An arginine on a short helix marked the site, with glutamates and hydrophobic side chains following it along the helix and methionines on a nearby strand. The target was the SSB domain of the single-stranded DNA-binding protein from Bordetella bronchiseptica, and the binder was an antibody Fv. All complexes were computer models, and all binding outcomes were predicted from them rather than measured.

Target sequence: VNKVILVGNLGRDPEVRYSPDGAAICNVSIATTSQWKDKASGERREETEWHRVVMYNRLAEIAGEYLKKGRSVYIEGRLKTRKWQDKDTGADRYSTEIVADQMQMLG

Starting binder: VH: EVQLVQSGAEVKKPGASVKVSCKASGYTFKDHEMHWVRQAPGQGLEWIGGIIVIFGFIKYRQKFQGRVTMTADTSTSTVYMELSSLRSEDTAVYYCARTINGDPNKKGVYAMDVWGQGTLVTVSS VL: DVQVTQSPSSLSASVGDRVTITCRSSQSLYAELRSYFLSWYLHKPGKAPQLLIYEVSKRASGVPDRFSGSGSGTDFTLTISSLQPEDFATYYCMQQSVSTATFGQGTKVEIK

The two are predicted to dock like this:
Amino acid sequence: VNKVILVGNLGRDPEVRYSPDGAAICNVSIATTSQWKDKASGERREETEWHRVVMYNRLAEIAGEYLKKGRSVYIEGRLKTRKWQDKDTGADRYSTEIVADQMQMLG
Amino acid sequence: EVQLVQSGAEVKKPGASVKVSCKASGYTFKDHEMHWVRQAPGQGLEWIGGIIVIFGFIKYRQKFQGRVTMTADTSTSTVYMELSSLRSEDTAVYYCARTINGDPNKKGVYAMDVWGQGTLVTVSS
Amino acid sequence: DVQVTQSPSSLSASVGDRVTITCRSSQSLYAELRSYFLSWYLHKPGKAPQLLIYEVSKRASGVPDRFSGSGSGTDFTLTISSLQPEDFATYYCMQQSVSTATFGQGTKVEIK
């Protein structure tokens, strides 16, 4: 099973672009934030994880029209890792994205 | 087999509200957008607004903002349009229409392929 | 807001004539691929509108091949290659995006 579920907030307004055959592609960054209290110091601690989310086709167009920076969203999708080569070193590099197949704007 | 069936004609006085229903059958209701379009006597077609059923997202033409409300009931495959503060210029035939492809995971096809039969709304003193 | 302008507003023609209707859109200027969300409709009094052409040039199911669409950018054309008696109607172009749509003002095609 390859399944991702996120509830988080957009870091910036969505970017929508189109492939040569007219399919929409929308990229967003989603922040998820954990908070806890440090047992030793009593200080509040915070950790934010950023997720690269890509949406395609009609879902991408909807996201571009209705999502804004800061909006709380629910995302379902799958992980996809793509390989590319570092231009300077020739080394293989990998980027992991979440390919969304469902999205819901939260209140 | 694909059908959109609208509620019957209405006669209303100025200042009243009207609620028109549009019941869908023969297809997967949530996979398509639903739009409302009207034609006043002697006028062309005018888009009022649309709803993306699967997400409940709604957009209205600006001139109707504040007077129109659209809702969808997925349990009955029915979309509603309510227009308030009616004026004589709101006299028109009101149509619902679906888009060809509302599936969010496929390339969008934005055209209205199936239309309801129309609902005449008459606003008179 | 997208503006959509049709020309002419009306025309008279005989059965067998070639008829051309044009449509100009204000918005697709700089969202170029979205301009291909242009469609054409036929509307007769007392009937619901009927989709003829979608995505600029694709005929809807059951639409005769005498109807064709073309265009790009902001300028689009509906052509009826040989007008038939059932083709006397008002024709509309429409540009749609996600949840928004704008109709042209219509072109009435009348029998000469």

Binder residues carry the prefix H: for the heavy chain or L: for the light chain, and target residues carry none. Numbering is sequential along each chain and follows no antibody scheme. Each round was built on the best design so far, called the parent, and compared with it.

Round 1 substituted P to Q at position H:104, in CDR-H3. The proline had rested against L59 and shared a backbone hydrogen bond with it. The variant was predicted to leave the binder about as able to bind as before. Glutamine kept both interactions, suggesting that neither required the proline ring. The substitution was not kept.

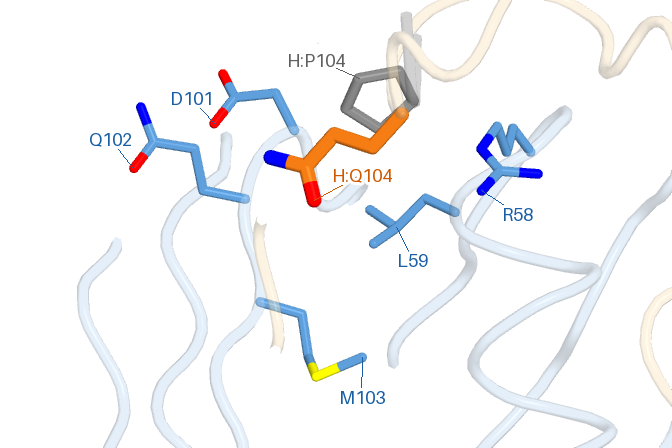
P to Q at position H:104, with the old side chain in gray, the new one in orange, and target residues including R58, L59 and M103 in blue. In every panel, a dashed line is a polar contact in that particular model; a bond that most other predictions lack is treated as absent in the text.

Round 2 tried K to Q at position H:106, where the lysine's main chain had hydrogen-bonded to that of R58. The computed binding call was no real change, and the parent stayed. Glutamine made the same bond, probably because a backbone contact depended little on which of these side chains was attached.

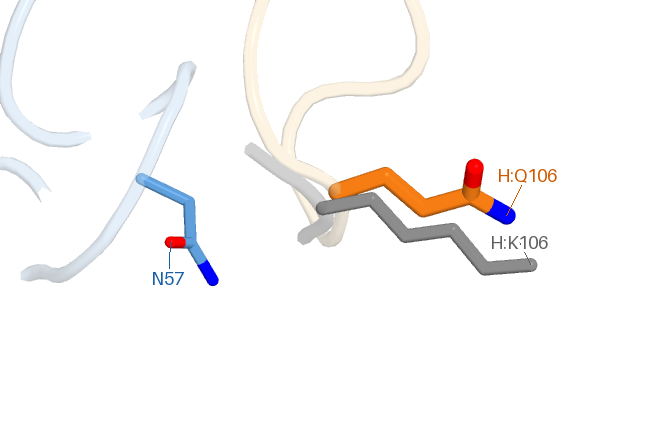
K to Q at position H:106, beside target N57.

Round 3 made F to Y at position H:57, in CDR-H2. The phenylalanine had covered a hydrophobic patch formed by I62, Y66, M103 and M105. In a word, the prediction was neutral. Tyrosine lay against I62, Y66, Q104 and M105 and hydrogen-bonded to the backbone of M103 and M105, while H:F55 lost contact with M103. The new bonds may only have repaid the cost of burying a hydroxyl. The parent was retained.

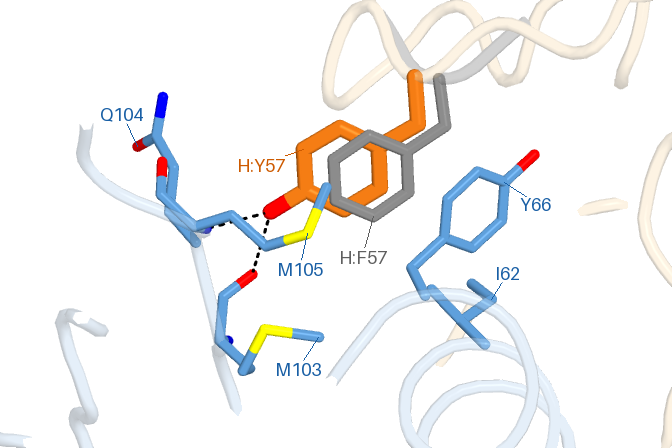
F to Y at position H:57, with target I62, Y66, M103, Q104 and M105.

Round 4 introduced R to K at position L:34, in CDR-L1, where the arginine had only grazed Y18. It was annotated as probably neutral for predicted binding and was not carried forward. Lysine settled against D21. One flexible, positively charged side chain apparently served as well as the other at this edge of the site.

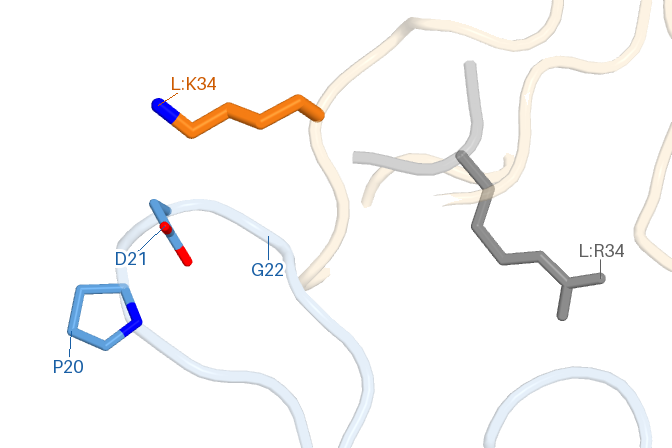
R to K at position L:34 near target P20, D21 and G22, with the old binder laid onto the new pose.

Round 5 tested R to W at position L:34, replacing the same arginine at the fringe of Y18. The tryptophan form was predicted to grip the target far less tightly and was dropped. The model could not place this binder reliably, so no contacts explained the result. A bulky, uncharged ring may have been a poor fit where arginine and lysine were tolerated.

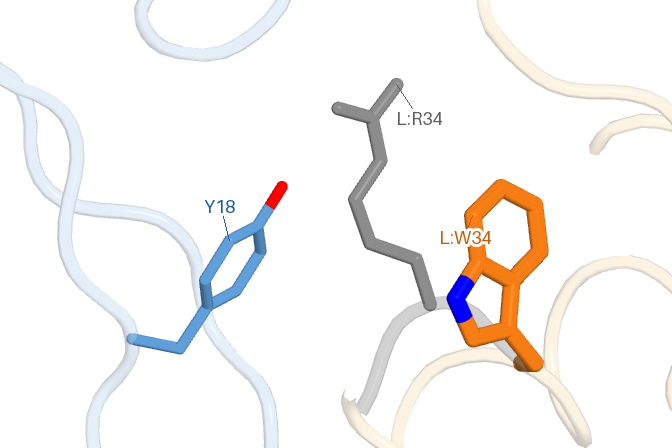
R to W at position L:34, with target Y18.

Round 6 substituted P to L at position H:104, where the proline had touched L59 and bonded to its backbone. Predicted binding surpassed that of the parent, and the variant took its place. Leucine preserved the L59 interactions and added a main-chain hydrogen bond with R58, although H:F55 lost its own contact with L59. Replacing proline frees a backbone NH, but glutamine had done that without benefit. Leucine's hydrophobic side chain therefore probably mattered, perhaps by seating the loop better beside L59.

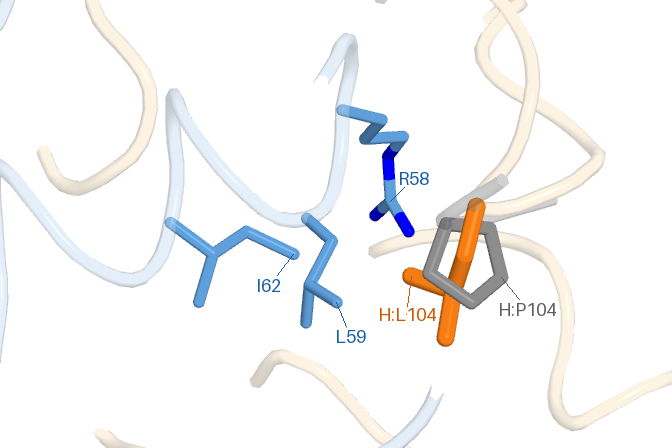
P to L at position H:104, with target R58, L59 and I62.

Round 7 combined F to Q at position H:55, F to Y at position H:57, R to Y at position L:34 and V to Y at position L:98. In the parent, H:F55 had touched I62, and H:F57 had touched I62, Y66 and M105. L:R34 had leaned on Y18, and L:V98, in CDR-L3, on E61, I62 and E65. The set was expected to leave the binder far less able to bind and was discarded. No dependable bound arrangement emerged. A polar group on the hydrophobic patch or extra bulk in the light chain could have been responsible, but no single substitution could be blamed.

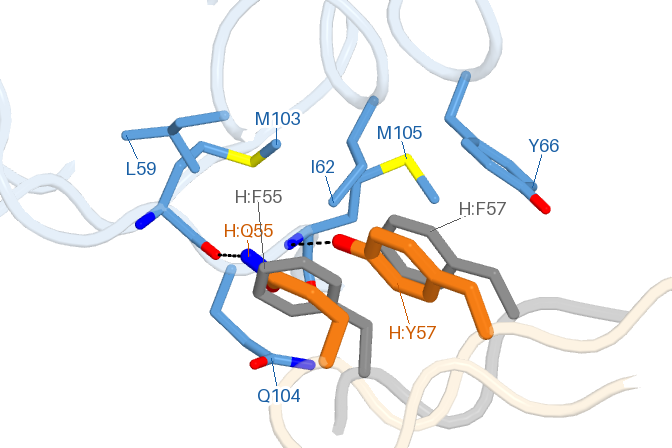
F to Y at position H:57 and F to Q at position H:55, with target residues including I62, Y66, M103 and M105.

Round 8 made G to A at position H:108, whose backbone had hydrogen-bonded to E61. The modelled binding call was essentially no change, so glycine stayed. Alanine touched R58 but lacked the bond, and H:Y110 and L:V98 stopped packing against E61. Gains elsewhere, including a salt bridge from L:R34 to E65, may have balanced those losses.

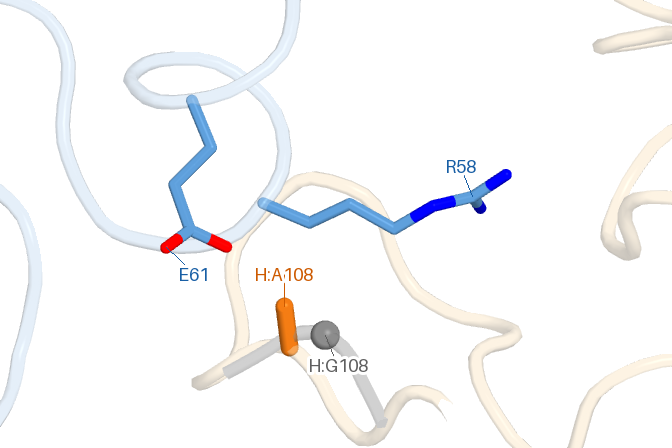
G to A at position H:108, with target R58 and E61.

Round 9 tried E to Q at position H:33, in CDR-H1, where the glutamate had formed a salt bridge with R58. Summed up in a word, predicted binding was worse. Glutamine still lay against R58 and hydrogen-bonded to it, but the charge pairing was gone, as was the backbone bond between H:L104 and R58. Because the two side chains are nearly the same size, the negative charge was the likely advantage. Glutamate was retained.

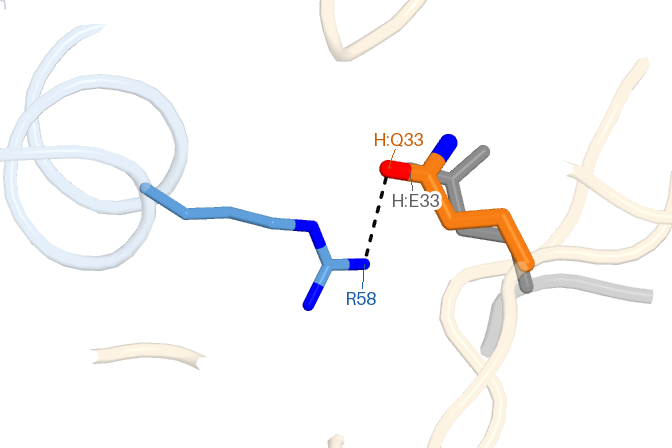
E to Q at position H:33, with target R58.

Round 10 introduced F to A at position H:57, whose ring had contacted I62, Y66 and M105. The prediction was annotated as probably a slightly better binder, and it became the parent. Alanine still reached Y66 and M105, though not I62, and H:F55 gained contact with M105. The smaller residue may have let the neighboring ring settle onto the patch. With phenylalanine and tyrosine about equal, an aromatic group at H:57 seemed dispensable.

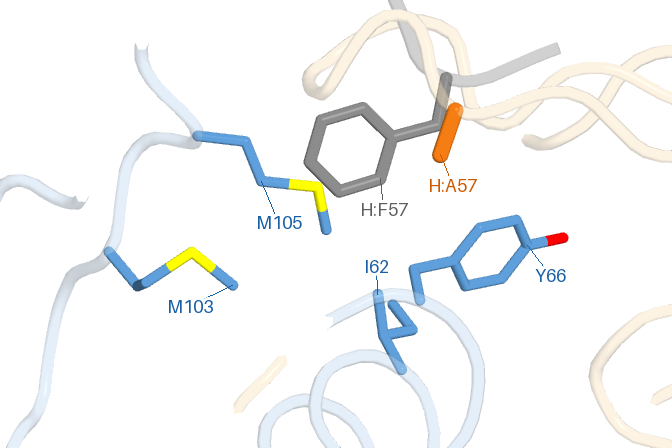
F to A at position H:57, with target I62, Y66, M103 and M105.

Round 11 tested I to T at position H:58, which had only brushed Y66. The threonine form was expected to grip about as tightly as the parent and was set aside. Threonine was just as marginal to Y66, which probably explained the tolerance. Nearby, H:K59 gained a hydrogen bond to the E65 backbone, while H:F55 lost touch with M103 and M105.

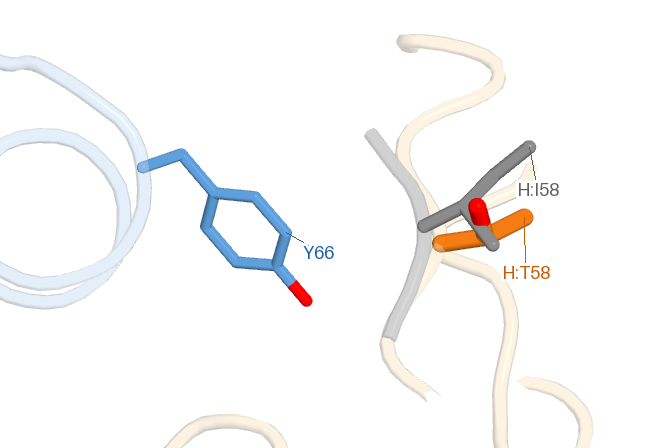
I to T at position H:58, with target Y66.

Round 12 made N to E at position H:101, where the asparagine had lain against R58 and hydrogen-bonded to it. Computed binding resembled that of the parent, which stayed. Glutamate bonded to R58 through its own backbone and formed no salt bridge. An acid near the arginine apparently added little without direct pairing of the charged groups.

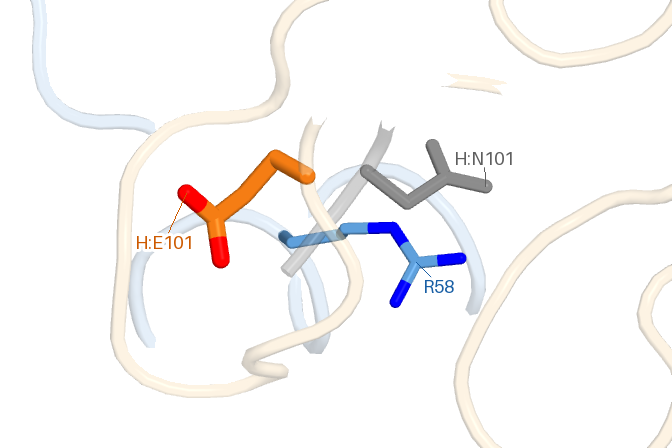
N to E at position H:101, with target R58.

Round 13 repeated R to K at position L:34, now in a parent whose arginine had no lasting contact with the target. The variant was predicted to leave binding much as it was and was not kept. Lysine touched Y18 and G22, while several CDR-H3 packing contacts lapsed, so gains and losses may have cancelled.

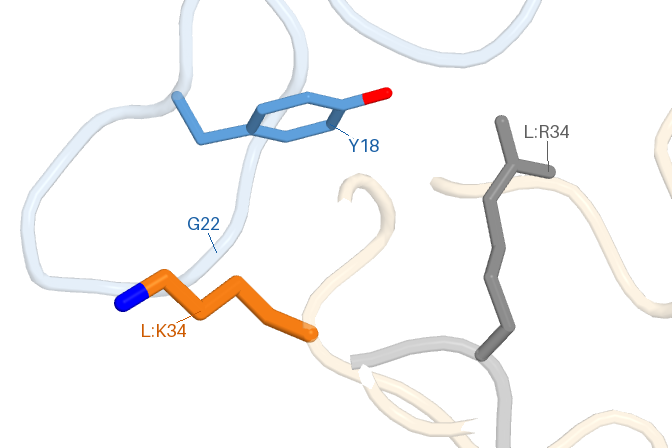
R to K at position L:34 near target Y18 and G22, with the old binder laid onto the new pose.

Round 14 substituted K to D at position H:107. The lysine had hydrogen-bonded to the D21 backbone and rested on A23. The predicted binding call was a loss, and lysine stayed. Aspartate made only glancing contacts with G22, A23, A24, N57 and R58. Its short side chain cannot donate a hydrogen bond, and its charge was probably ill suited to a surface bearing D21 and E61.

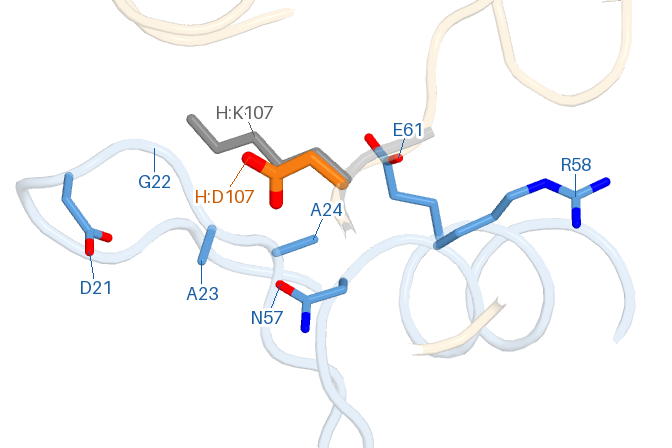
K to D at position H:107, with target residues including D21, G22, A23 and R58.

Round 15 combined I to T at position H:58, L to N at position L:33, R to K at position L:34 and S to R at position L:35. H:I58 had skimmed Y66 and L:L33 had lain against Y18 and G22, while L:R34 and L:S35 had made no persistent contact. In a word, the prediction was better, and the whole set was carried forward.

L:K34 formed a salt bridge with E65, and L:R35 took over the packing against Y18. L:N33 only grazed V16 and Y18, and H:T58 remained peripheral, though H:K59 again bonded to the E65 backbone. CDR-L1 may have rearranged to match both the acidic helix and the aromatic ring. The H:58 and L:34 substitutions had each been neutral alone, so the gain presumably involved the other two or the combination.

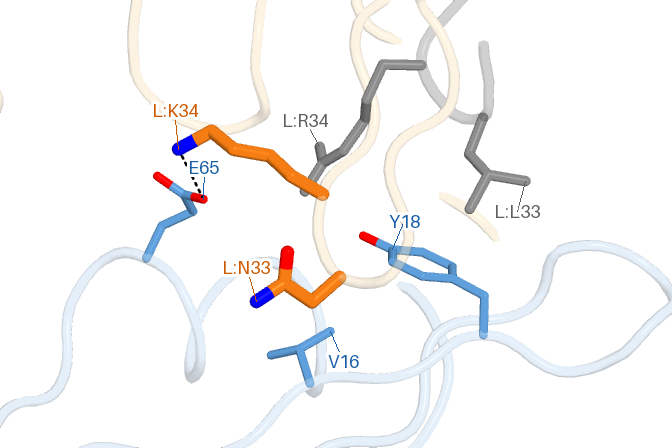
L to N at position L:33 and R to K at position L:34 near target V16, Y18 and E65, with the old binder laid onto the new pose.

Round 16 combined E to Q at position H:33, I to L at position H:52, G to N at position H:102 and K to P at position H:107. H:E33 had paired with R58, H:I52 had touched I62 and Y66, and the H:G102 backbone had bonded to R58. H:K107 had bonded to the D21 backbone while lying across G22 and A23. The annotation was probably a far worse binder in the model, and the parent stood.

H:Q33 hydrogen-bonded to Y66 instead of engaging R58, H:L52 kept only Y66, and H:P107 kept only A23. H:N102 preserved the backbone bond, but H:F55 came away from I62 and M103. Losing the salt bridge and the lysine plausibly contributed, in line with rounds 9 and 14, although the individual effects could not be separated.

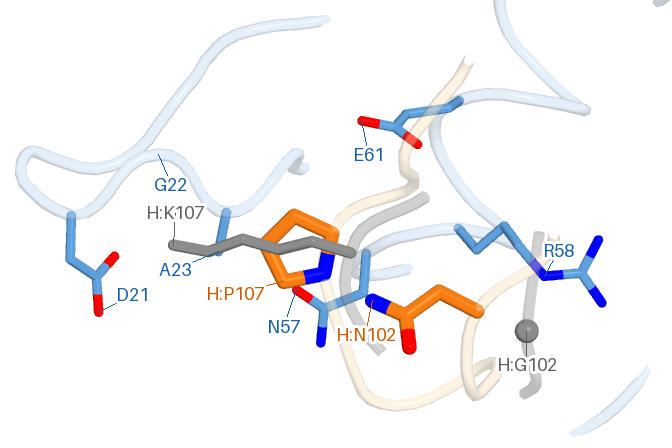
K to P at position H:107 and G to N at position H:102, with target residues including D21, A23, R58 and E61.

The best design overall was the round 15 variant, which had a confidently modelled interface and was predicted to bind far better than the start. It differed from the start by carrying H:A57, H:T58, H:L104, L:N33, L:K34 and L:R35.

Final binder: VH: EVQLVQSGAEVKKPGASVKVSCKASGYTFKDHEMHWVRQAPGQGLEWIGGIIVIFGATKYRQKFQGRVTMTADTSTSTVYMELSSLRSEDTAVYYCARTINGDLNKKGVYAMDVWGQGTLVTVSS VL: DVQVTQSPSSLSASVGDRVTITCRSSQSLYAENKRYFLSWYLHKPGKAPQLLIYEVSKRASGVPDRFSGSGSGTDFTLTISSLQPEDFATYYCMQQSVSTATFGQGTKVEIK

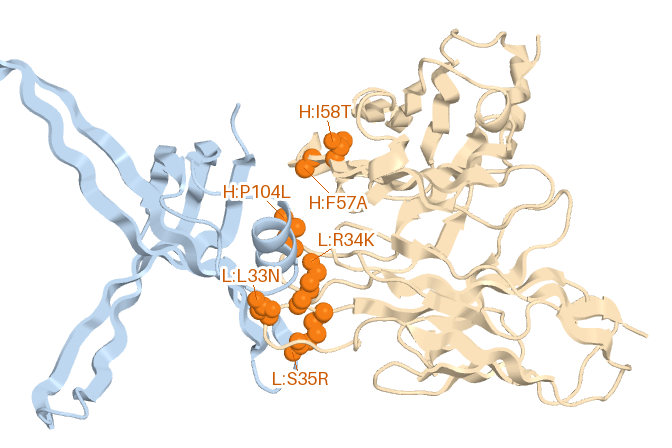
The whole final complex, with the target in pale blue, the binder in pale orange and the side chains that differ from the start as orange spheres.

The predictions favored a binder organized around R58, with a negative charge at H:33 to pair with it and backbone hydrogen bonds from H:102, H:104 and H:106. Leucine was preferred to proline or glutamine at H:104, and lysine to aspartate at H:107, facing D21. The hydrophobic patch of I62, Y66, M103 and M105 was covered by nonpolar side chains at H:52, H:55 and H:57, with a small one slightly preferred at H:57. Along the helix, H:Y110, L:V98 and L:S99 met E61 or E65, although none was tested alone. In CDR-L1, the favored combination placed lysine at L:34 against E65 and arginine at L:35 against Y18.

The predictions disfavored neutralizing H:33, placing an acid at H:107 and putting tryptophan at L:34, as well as the combination that made H:55 polar while adding tyrosines at H:57, L:34 and L:98. Extra hydrogen bonds from H:57 and an extra acid at H:101 brought no predicted advantage.